# Nanobody variants against a schistosome dynein light chain

The nanobody covered a strand of the dynein light chain from Schistosomatidae and one face of a neighbouring helix. No binding was measured, and every structure and outcome here was computed.

Target sequence: MTSSDNKLVAVVKYVDMPEEMQNDAVELCYQGMEKFGEECKIATYLKKEFDNRYGKHWHCVVGKSFGSYISHEENKFIFFHLNDYYVILYKAG

Starting nanobody: QVQLVESGGGLVQPGGSLRLSCAASGRTESIKAMNWVRQPPGKGLEWVSGINLDFGLIVYADSVEGRFTIIRDNDKKMVYLQMTSLKTEDTAVYYCAKDRKISGLGSGGFDSEGQGTQVTVSS

Structure prediction before any mutation:
């Protein structure tokens, strides 16, 4: 039997964020998907973890289809998808 | 120590395909992630794609989404980059590099020790 065909694929669409934080965002998104499966719970998980690690006022949107336009702090924005979940994570305020 | 050796480059026309190989040797059990990076002519390193070897997460740069695919062969200790729909912008020397995490589009330092493999996309 070959290994599982259930692949986890992310694509970074746009980023203004240090590399280590980018890796954290994608890995935390994976963890949230594994634990919860619901978009709002995944977003809550990412936001709370980033608040704890990188200071407060992070915001996160998770969905399968949406438009957005957001003002954010420099070096504090990532837009990516992991499988069919699209994620925006950024700091503002 | 781990050695990574790239191969599979060549000259191809736009729209063509190539498959790059990254062979790992040495203490390969210590590798947590593997990244493909490229250096276009006269430019710095650009991250292309990465794979977390522990749980199989694959990440692509937006510029290669839908055209490039990472393929892993644990038995042969190989990671491949299957490239399709190649564009002239894809012309570069391609390197594989180990890391503890998947590198993003940031300024991370990649340990590129090999000569890489040249990919040239030209009509």
């Amino acid at each position: 039997m070959t290994s599982s065909d259930n692949k986890l694929v992310a694509v970074v669409k746009y980023v203004d964020m240090p590399e280590e934080m980018q890796n954290d965002a994608v890995e935390l998104c994976y963890q949230g998907m594994e634990k919860f499966g619901e978009e709002c719970k995944i977003a809550t998980y990412l936001k709370k973890e980033f608040d704890n690690r990188y200071g407060k006022h992070w915001h996160c949107v998770v969905g399968k289809s949406f438009g957005s336009y957001i003002s954010h702090e420099e070096n504090k924005f990532i837009f990516f998808h992991l499988n069919d979940y699209y994620v925006i994570l950024y700091k503002a305020g | 120590q781990v050695q990574l050796v790239e191969s599979g480059g060549g000259l191809v026309q736009p729209g063509g395909s190539l498959r790059l190989s990254c062979a790992a040797s040495g203490r390969t059990e210590s590798i947590k992630a593997m990244n493909w990076v490229r250096q276009p002519p006269g430019k710095g390193l650009e991250w292309v794609s990465g794979i977390n070897l522990d749980f199989g997460l694959i990440v692509y740069a937006d510029s290669v989404e839908g055209r490039f695919t990472i393929i892993r062969d644990n038995d042969k200790k190989m990671v491949y980059l299957q490239m399709t729909s190649l564009k002239t912008e894809d012309t570069a020397v391609y390197y594989c590099a180990k890391d503890r995490k998947i590198s993003g589009l940031g300024s991370g330092g990649f340990d590129s020790e090999g000569q890489g493999t040249q990919v040239t996309v030209s009509s």

Numbering runs sequentially along each chain, without an antibody scheme. Every swap was in the binder and was compared with the baseline, the best design up to that point. At the start, binder Ile58, Tyr60 and Asp62 made backbone hydrogen bonds with the target strand at Leu8, Ala10 and Val12, while binder residues 101 to 105 lay against the helix.

Candidate 1. With histidine in place of Lys101, predicted binding held steady. Both side chains rested on target Asn23, but histidine lacked lysine's salt bridge to target Asp24, suggesting that this bridge contributed little. Lysine stayed.

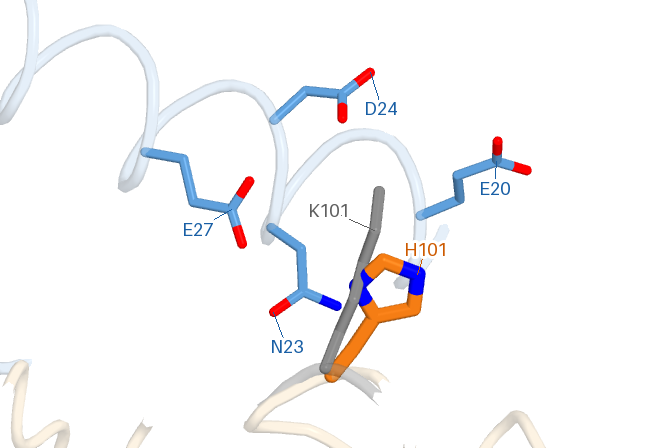
Histidine (orange) in place of Lys101 (gray), with target Glu20, Asn23, Asp24 and Glu27 in blue. Here and below, any dashes link polar atoms that lie close in one sampled model; a bond that most other predictions lack is treated as absent in the text.

Candidate 2. Here tryptophan in place of Ile58 kept modelled binding steady. The backbone bonds persisted, the ring met target Lys7 and Val9, and binder Leu57 also reached Val9, while binder Lys101 lost its salt bridge. The added bulk brought no net benefit, and isoleucine stayed.

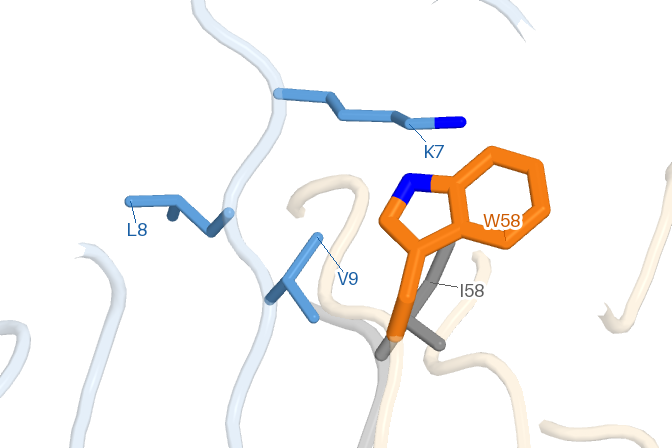
Tryptophan in place of Ile58, with target Lys7, Leu8 and Val9.

Candidate 3. The variant with glutamate in place of Ile58 was predicted to bind better and became the baseline. Glutamate kept the backbone bonds, touched target Lys7 and Val9, and formed a salt bridge with Lys7, although binder Tyr60 left target Val11. Tryptophan had touched the same residues without benefit, so charge probably made the difference.

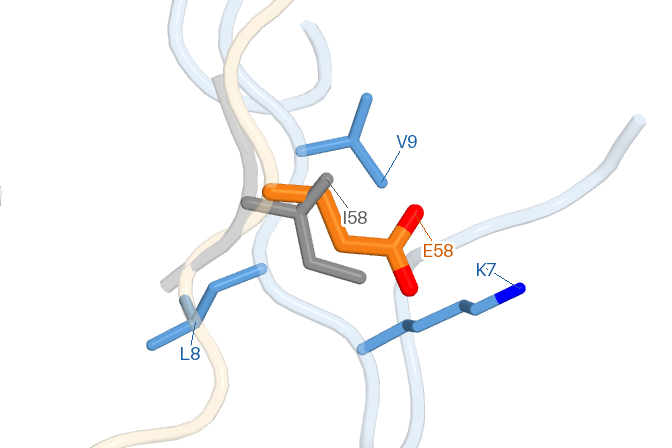
Glutamate in place of Ile58, with target Lys7, Leu8 and Val9.

Candidate 4. Tryptophan in place of Phe55 moved computed binding in neither direction. Phenylalanine had leaned on target Tyr30, and the larger ring added target Leu8 and Glu27. That extra reach apparently mattered little, and phenylalanine stayed.

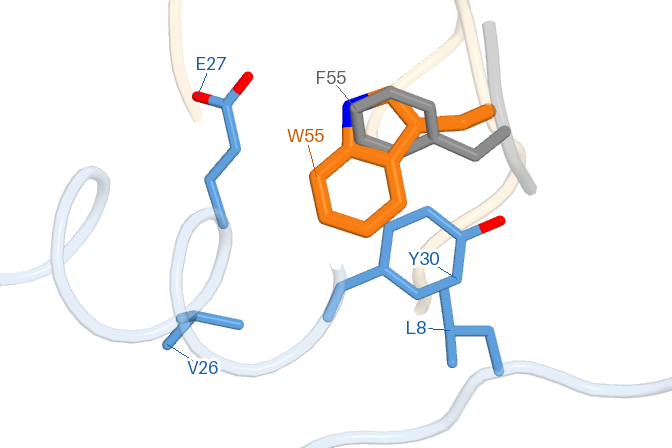
Tryptophan in place of Phe55, with target Leu8, Val26, Glu27 and Tyr30.

Candidate 5. With lysine in place of Ser103, expected binding was about the same. Serine only grazed target Glu19 in the baseline, whereas lysine formed a salt bridge with it, and binder Ser107 added a hydrogen bond to it. The cost of shedding water may have offset these gains. Serine stayed.

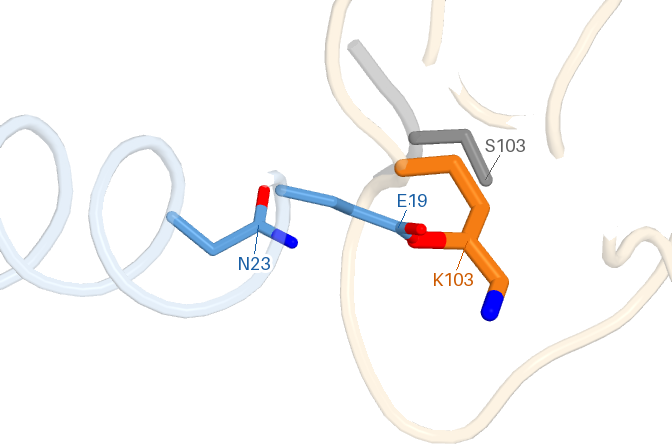
Lysine in place of Ser103, with target Glu19 and Asn23.

Candidate 6. Here isoleucine in place of Val59 left predicted binding level. It sat against target Ala10, as valine had, and also reached target Val26. There seemed to be room for another carbon but no reward for it, so valine stayed.

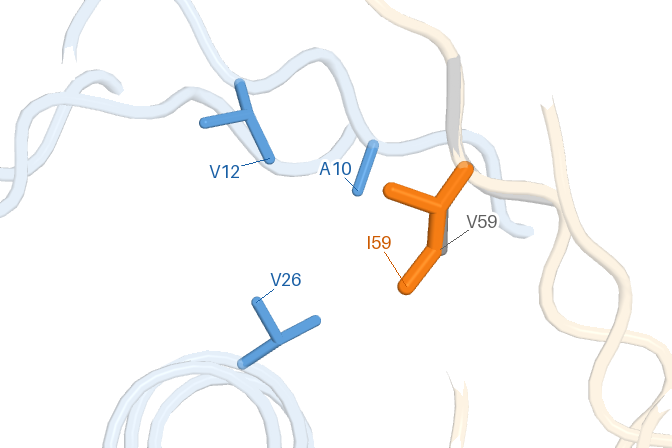
Isoleucine in place of Val59, with target Ala10, Val12 and Val26.

Candidate 7. The variant with glutamate in place of Leu57 was predicted to bind far worse and was dropped. Leucine had nestled against target Leu8 and Val9. The variant could not be placed reliably, so its contacts were unknown, but a charge probably suited those nonpolar neighbours poorly.

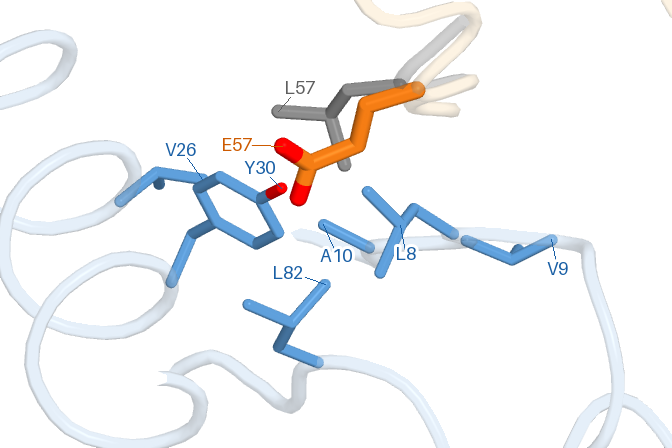
Glutamate in place of Leu57, overlaid on the baseline pose, with target Leu8, Val9, Val26 and Leu82.

Candidate 8. Histidine in place of Leu57 sent modelled binding sharply downward and was set aside. No dependable arrangement of the complex emerged. Histidine is mostly uncharged, which suggested that even a neutral polar ring could not replace leucine against target Leu8 and Val9.

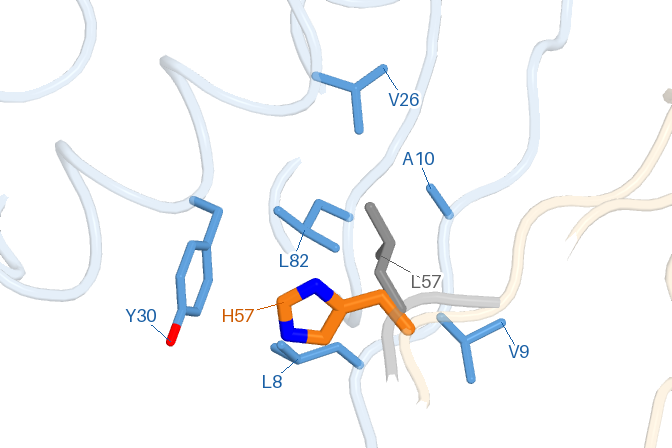
Histidine in place of Leu57, overlaid on the baseline pose, with target Leu8, Val9, Tyr30 and Leu82.

Candidate 9. With lysine in place of Leu57, predicted binding weakened greatly. The binder's position was again uncertain. Since both charges had fared badly, the likely problem was the loss of leucine's hydrophobic fit against target Leu8 and Val9. Leucine stayed.

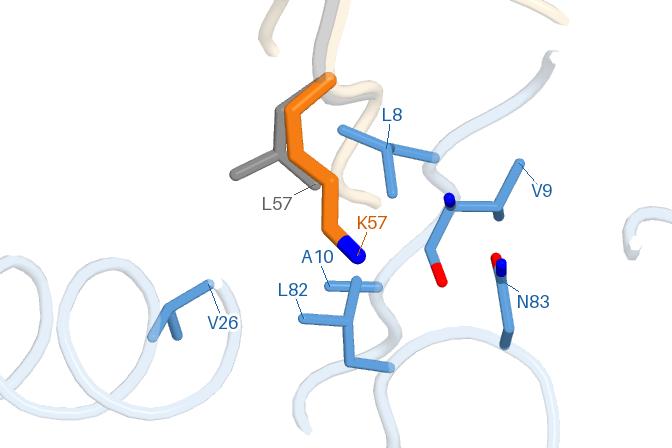
Lysine in place of Leu57, overlaid on the baseline pose, with target Leu8, Val9, Leu82 and Asn83.

Candidate 10. Here arginine in place of Lys101 raised computed binding and entered the baseline. Lysine had simply rested on target Asn23. Arginine lay against target Glu19, made a backbone hydrogen bond to it, and hydrogen-bonded to target Gln22 and Asn23. Binder Trp47 gained contact with target Val12, and the backbone bond of binder Ile102 moved from target Asn23 to Glu19. Arginine's several hydrogen-bond donors plausibly suited this polar stretch of helix.

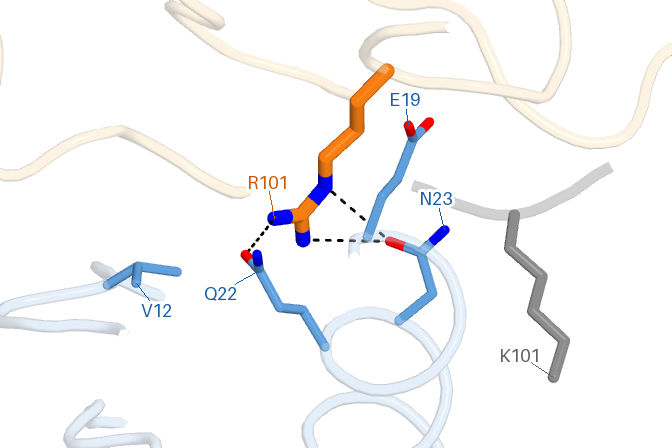
Arginine in place of Lys101, the earlier binder overlaid on the new pose, with target Val12, Glu19, Gln22 and Asn23.

Candidate 11. The variant with valine in place of Glu58 was expected to bind far worse and was dropped. The backbone bonds survived, but the contact and salt bridge with target Lys7 vanished, and the binder shifted. Its Trp47 left target Val12, and its Arg101 traded packing against target Glu19 and a bond to Gln22 for a salt bridge with target Glu27. The Lys7 pairing may have helped hold the binder in position.

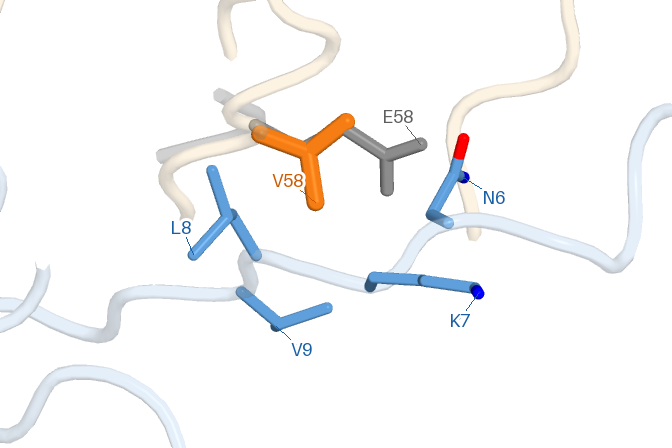
Valine in place of Glu58, with target Asn6, Lys7, Leu8 and Val9.

Candidate 12. Methionine in place of Val59 moved predicted binding neither up nor down. Contact passed from target Ala10 to Val26, and binder Glu65 gained a hydrogen bond to target His81. One nonpolar contact seemed as good as the other, and valine stayed.

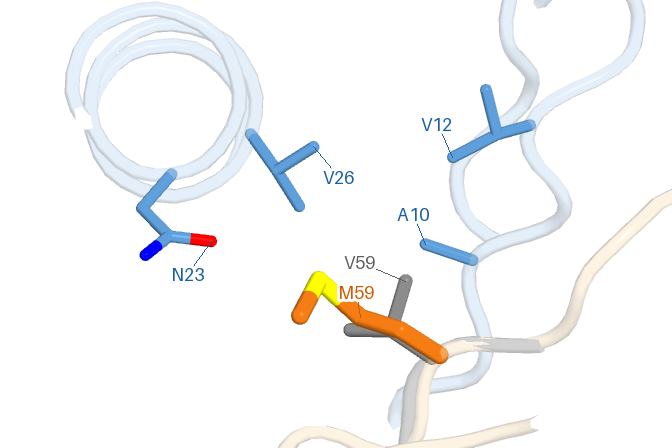
Methionine in place of Val59, with target Ala10, Val12, Asn23 and Val26.

Candidate 13. With valine in place of Ser103, modelled binding improved, giving a new baseline. Serine had hardly reached target Glu19, whereas valine settled against target Asn23, Val26 and Glu27. Binder Arg101 gave up packing against target Glu19 and its hydrogen bonds to Gln22 and Asn23, instead resting on Asn23 and forming a salt bridge with target Glu20. Valine's nonpolar fit probably helped, though the rearrangement may also have contributed.

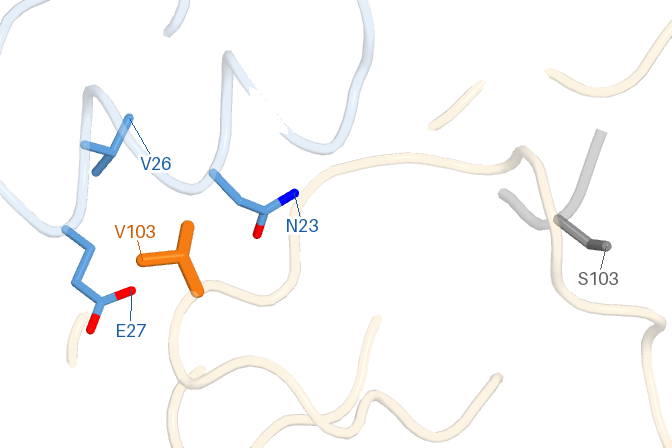
Valine in place of Ser103, the earlier binder overlaid on the new pose, with target Asn23, Val26 and Glu27.

Candidate 14. Here valine in place of Leu57 lowered predicted binding steeply and was rejected. Leucine by now touched target Leu8, Val9 and Leu82. Valine kept Leu8 and met target Tyr30 but lost the other two, suggesting that length and shape mattered as well as hydrophobicity.

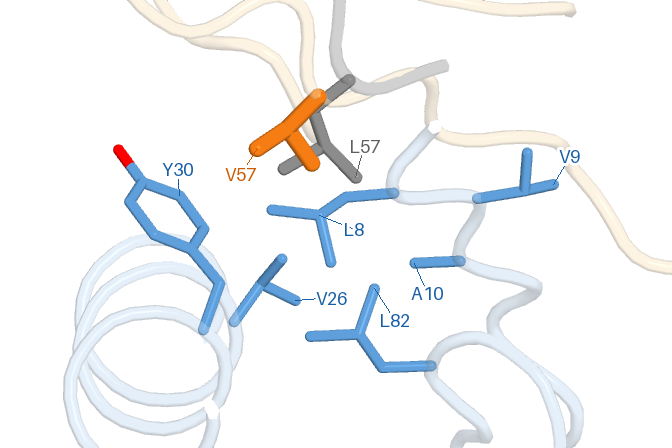
Valine in place of Leu57, with target Leu8, Val9, Tyr30 and Leu82.

Candidate 15. The variant with threonine in place of Phe55 showed no real gain or loss in computed binding. Threonine still touched target Tyr30, which binder Leu57 now reached too. An aromatic ring appeared dispensable here, but the baseline kept phenylalanine.

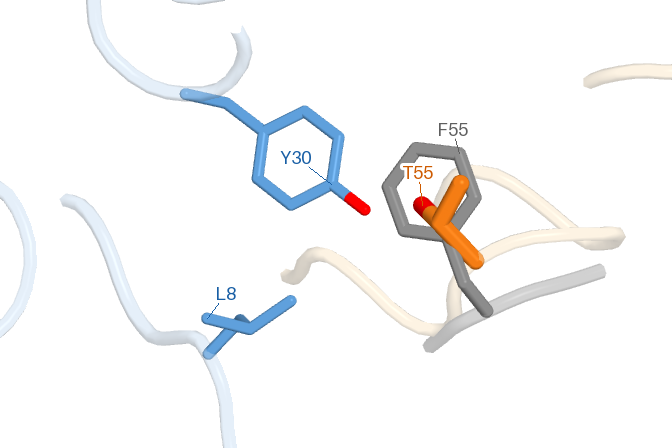
Threonine in place of Phe55, with target Leu8 and Tyr30.

Candidate 16. Tyrosine in place of Glu58 moved expected binding downward. It preserved the backbone bonds and lay against target Lys7, but could not form the salt bridge. This again pointed to the value of a negative charge, and glutamate stayed.

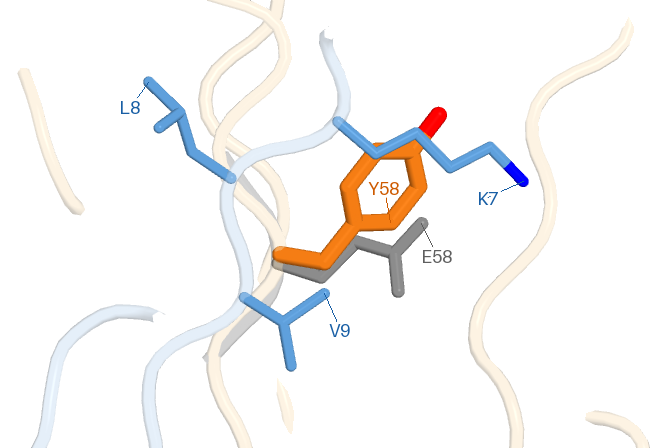
Tyrosine in place of Glu58, with target Lys7, Leu8 and Val9.

Candidate 17. With threonine in place of Val103, predicted binding weakened. Contact with target Val26 remained, but those with Asn23 and Glu27 were lost. Threonine resembles valine with a hydroxyl replacing one methyl, so that nonpolar group probably mattered. Valine stayed.

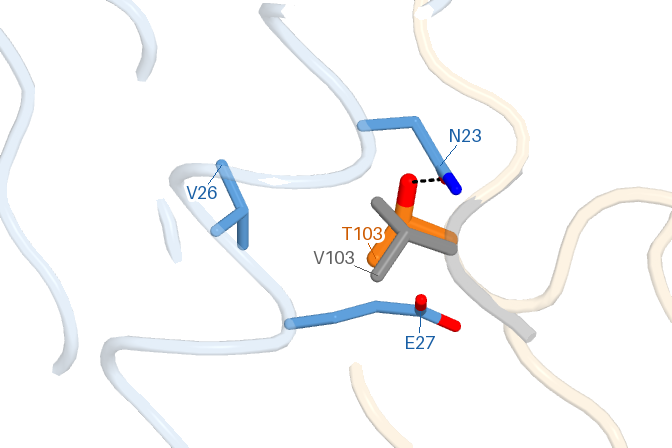
Threonine in place of Val103, with target Asn23, Val26 and Glu27.

Candidate 18. Here glycine in place of Ile102 greatly lowered modelled binding and was discarded. Isoleucine had pressed against target Glu27, which glycine only brushed, and binder Arg101 lost its contact with target Asn23. Besides removing a side chain, glycine may have loosened the loop.

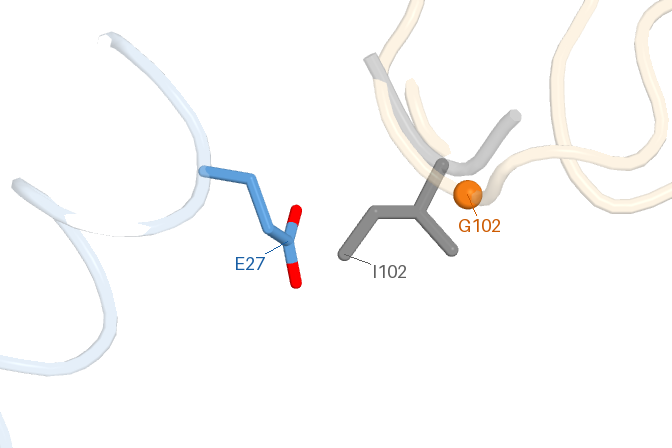
Glycine in place of Ile102, with target Glu27.

Candidate 19. The variant with serine in place of Val59 was predicted to bind far worse and was dropped. Valine had covered target Ala10, while serine yielded no trustworthy placement of the binder. Because isoleucine and methionine had been tolerated, serine was probably too small or too polar.

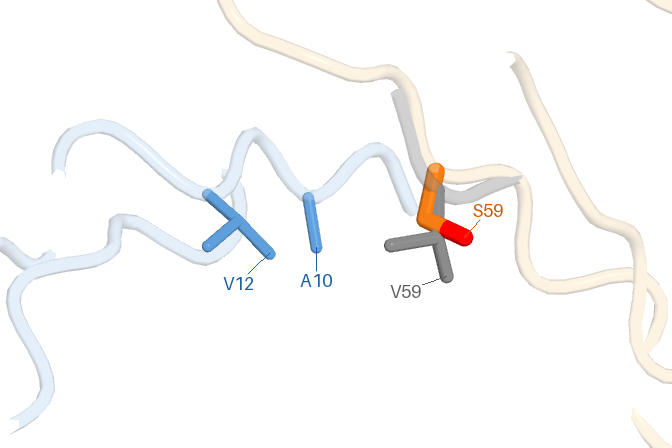
Serine in place of Val59, overlaid on the baseline pose, with target Ala10 and Val12.

The best design overall was candidate 13, which carried glutamate in place of Ile58, arginine in place of Lys101 and valine in place of Ser103. It was predicted to bind far better than the start, and its interface was modelled with confidence.

Final nanobody: QVQLVESGGGLVQPGGSLRLSCAASGRTESIKAMNWVRQPPGKGLEWVSGINLDFGLEVYADSVEGRFTIIRDNDKKMVYLQMTSLKTEDTAVYYCAKDRRIVGLGSGGFDSEGQGTQVTVSS

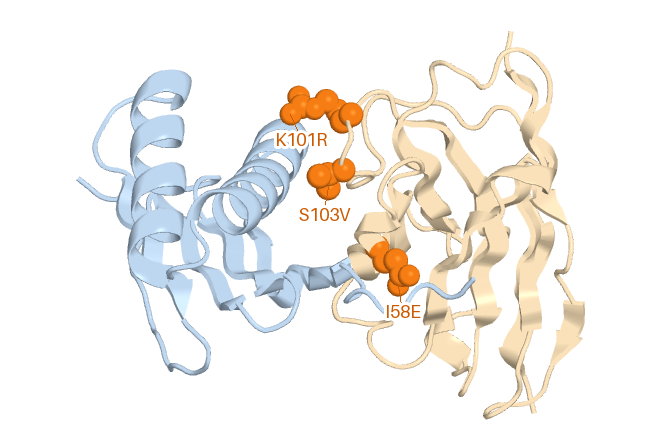
The final complex, with the target pale blue, the binder pale orange and the changed side chains as orange spheres.

Along the target strand, the predictions favored backbone pairing through binder positions 58, 60 and 62, with glutamate at 58 facing target Lys7. They favored leucine at binder position 57, against target Leu8, Val9 and Leu82, and a nonpolar side chain at binder position 59, where valine, isoleucine and methionine all served. Binder position 55 was tolerant. Binder Asp62 and Glu65 formed salt bridges with target Lys13 but were never varied.

Along the target helix, the predictions favored a binder with arginine at 101 near target Glu19 and Glu20, isoleucine at 102 against target Glu27, and valine at 103 over target Val26. They argued against charged, polar or shorter residues at binder position 57, losing the charge at 58, serine at 59, glycine at 102 and polar side chains at 103. Extra contact from bulk alone brought no predicted gain.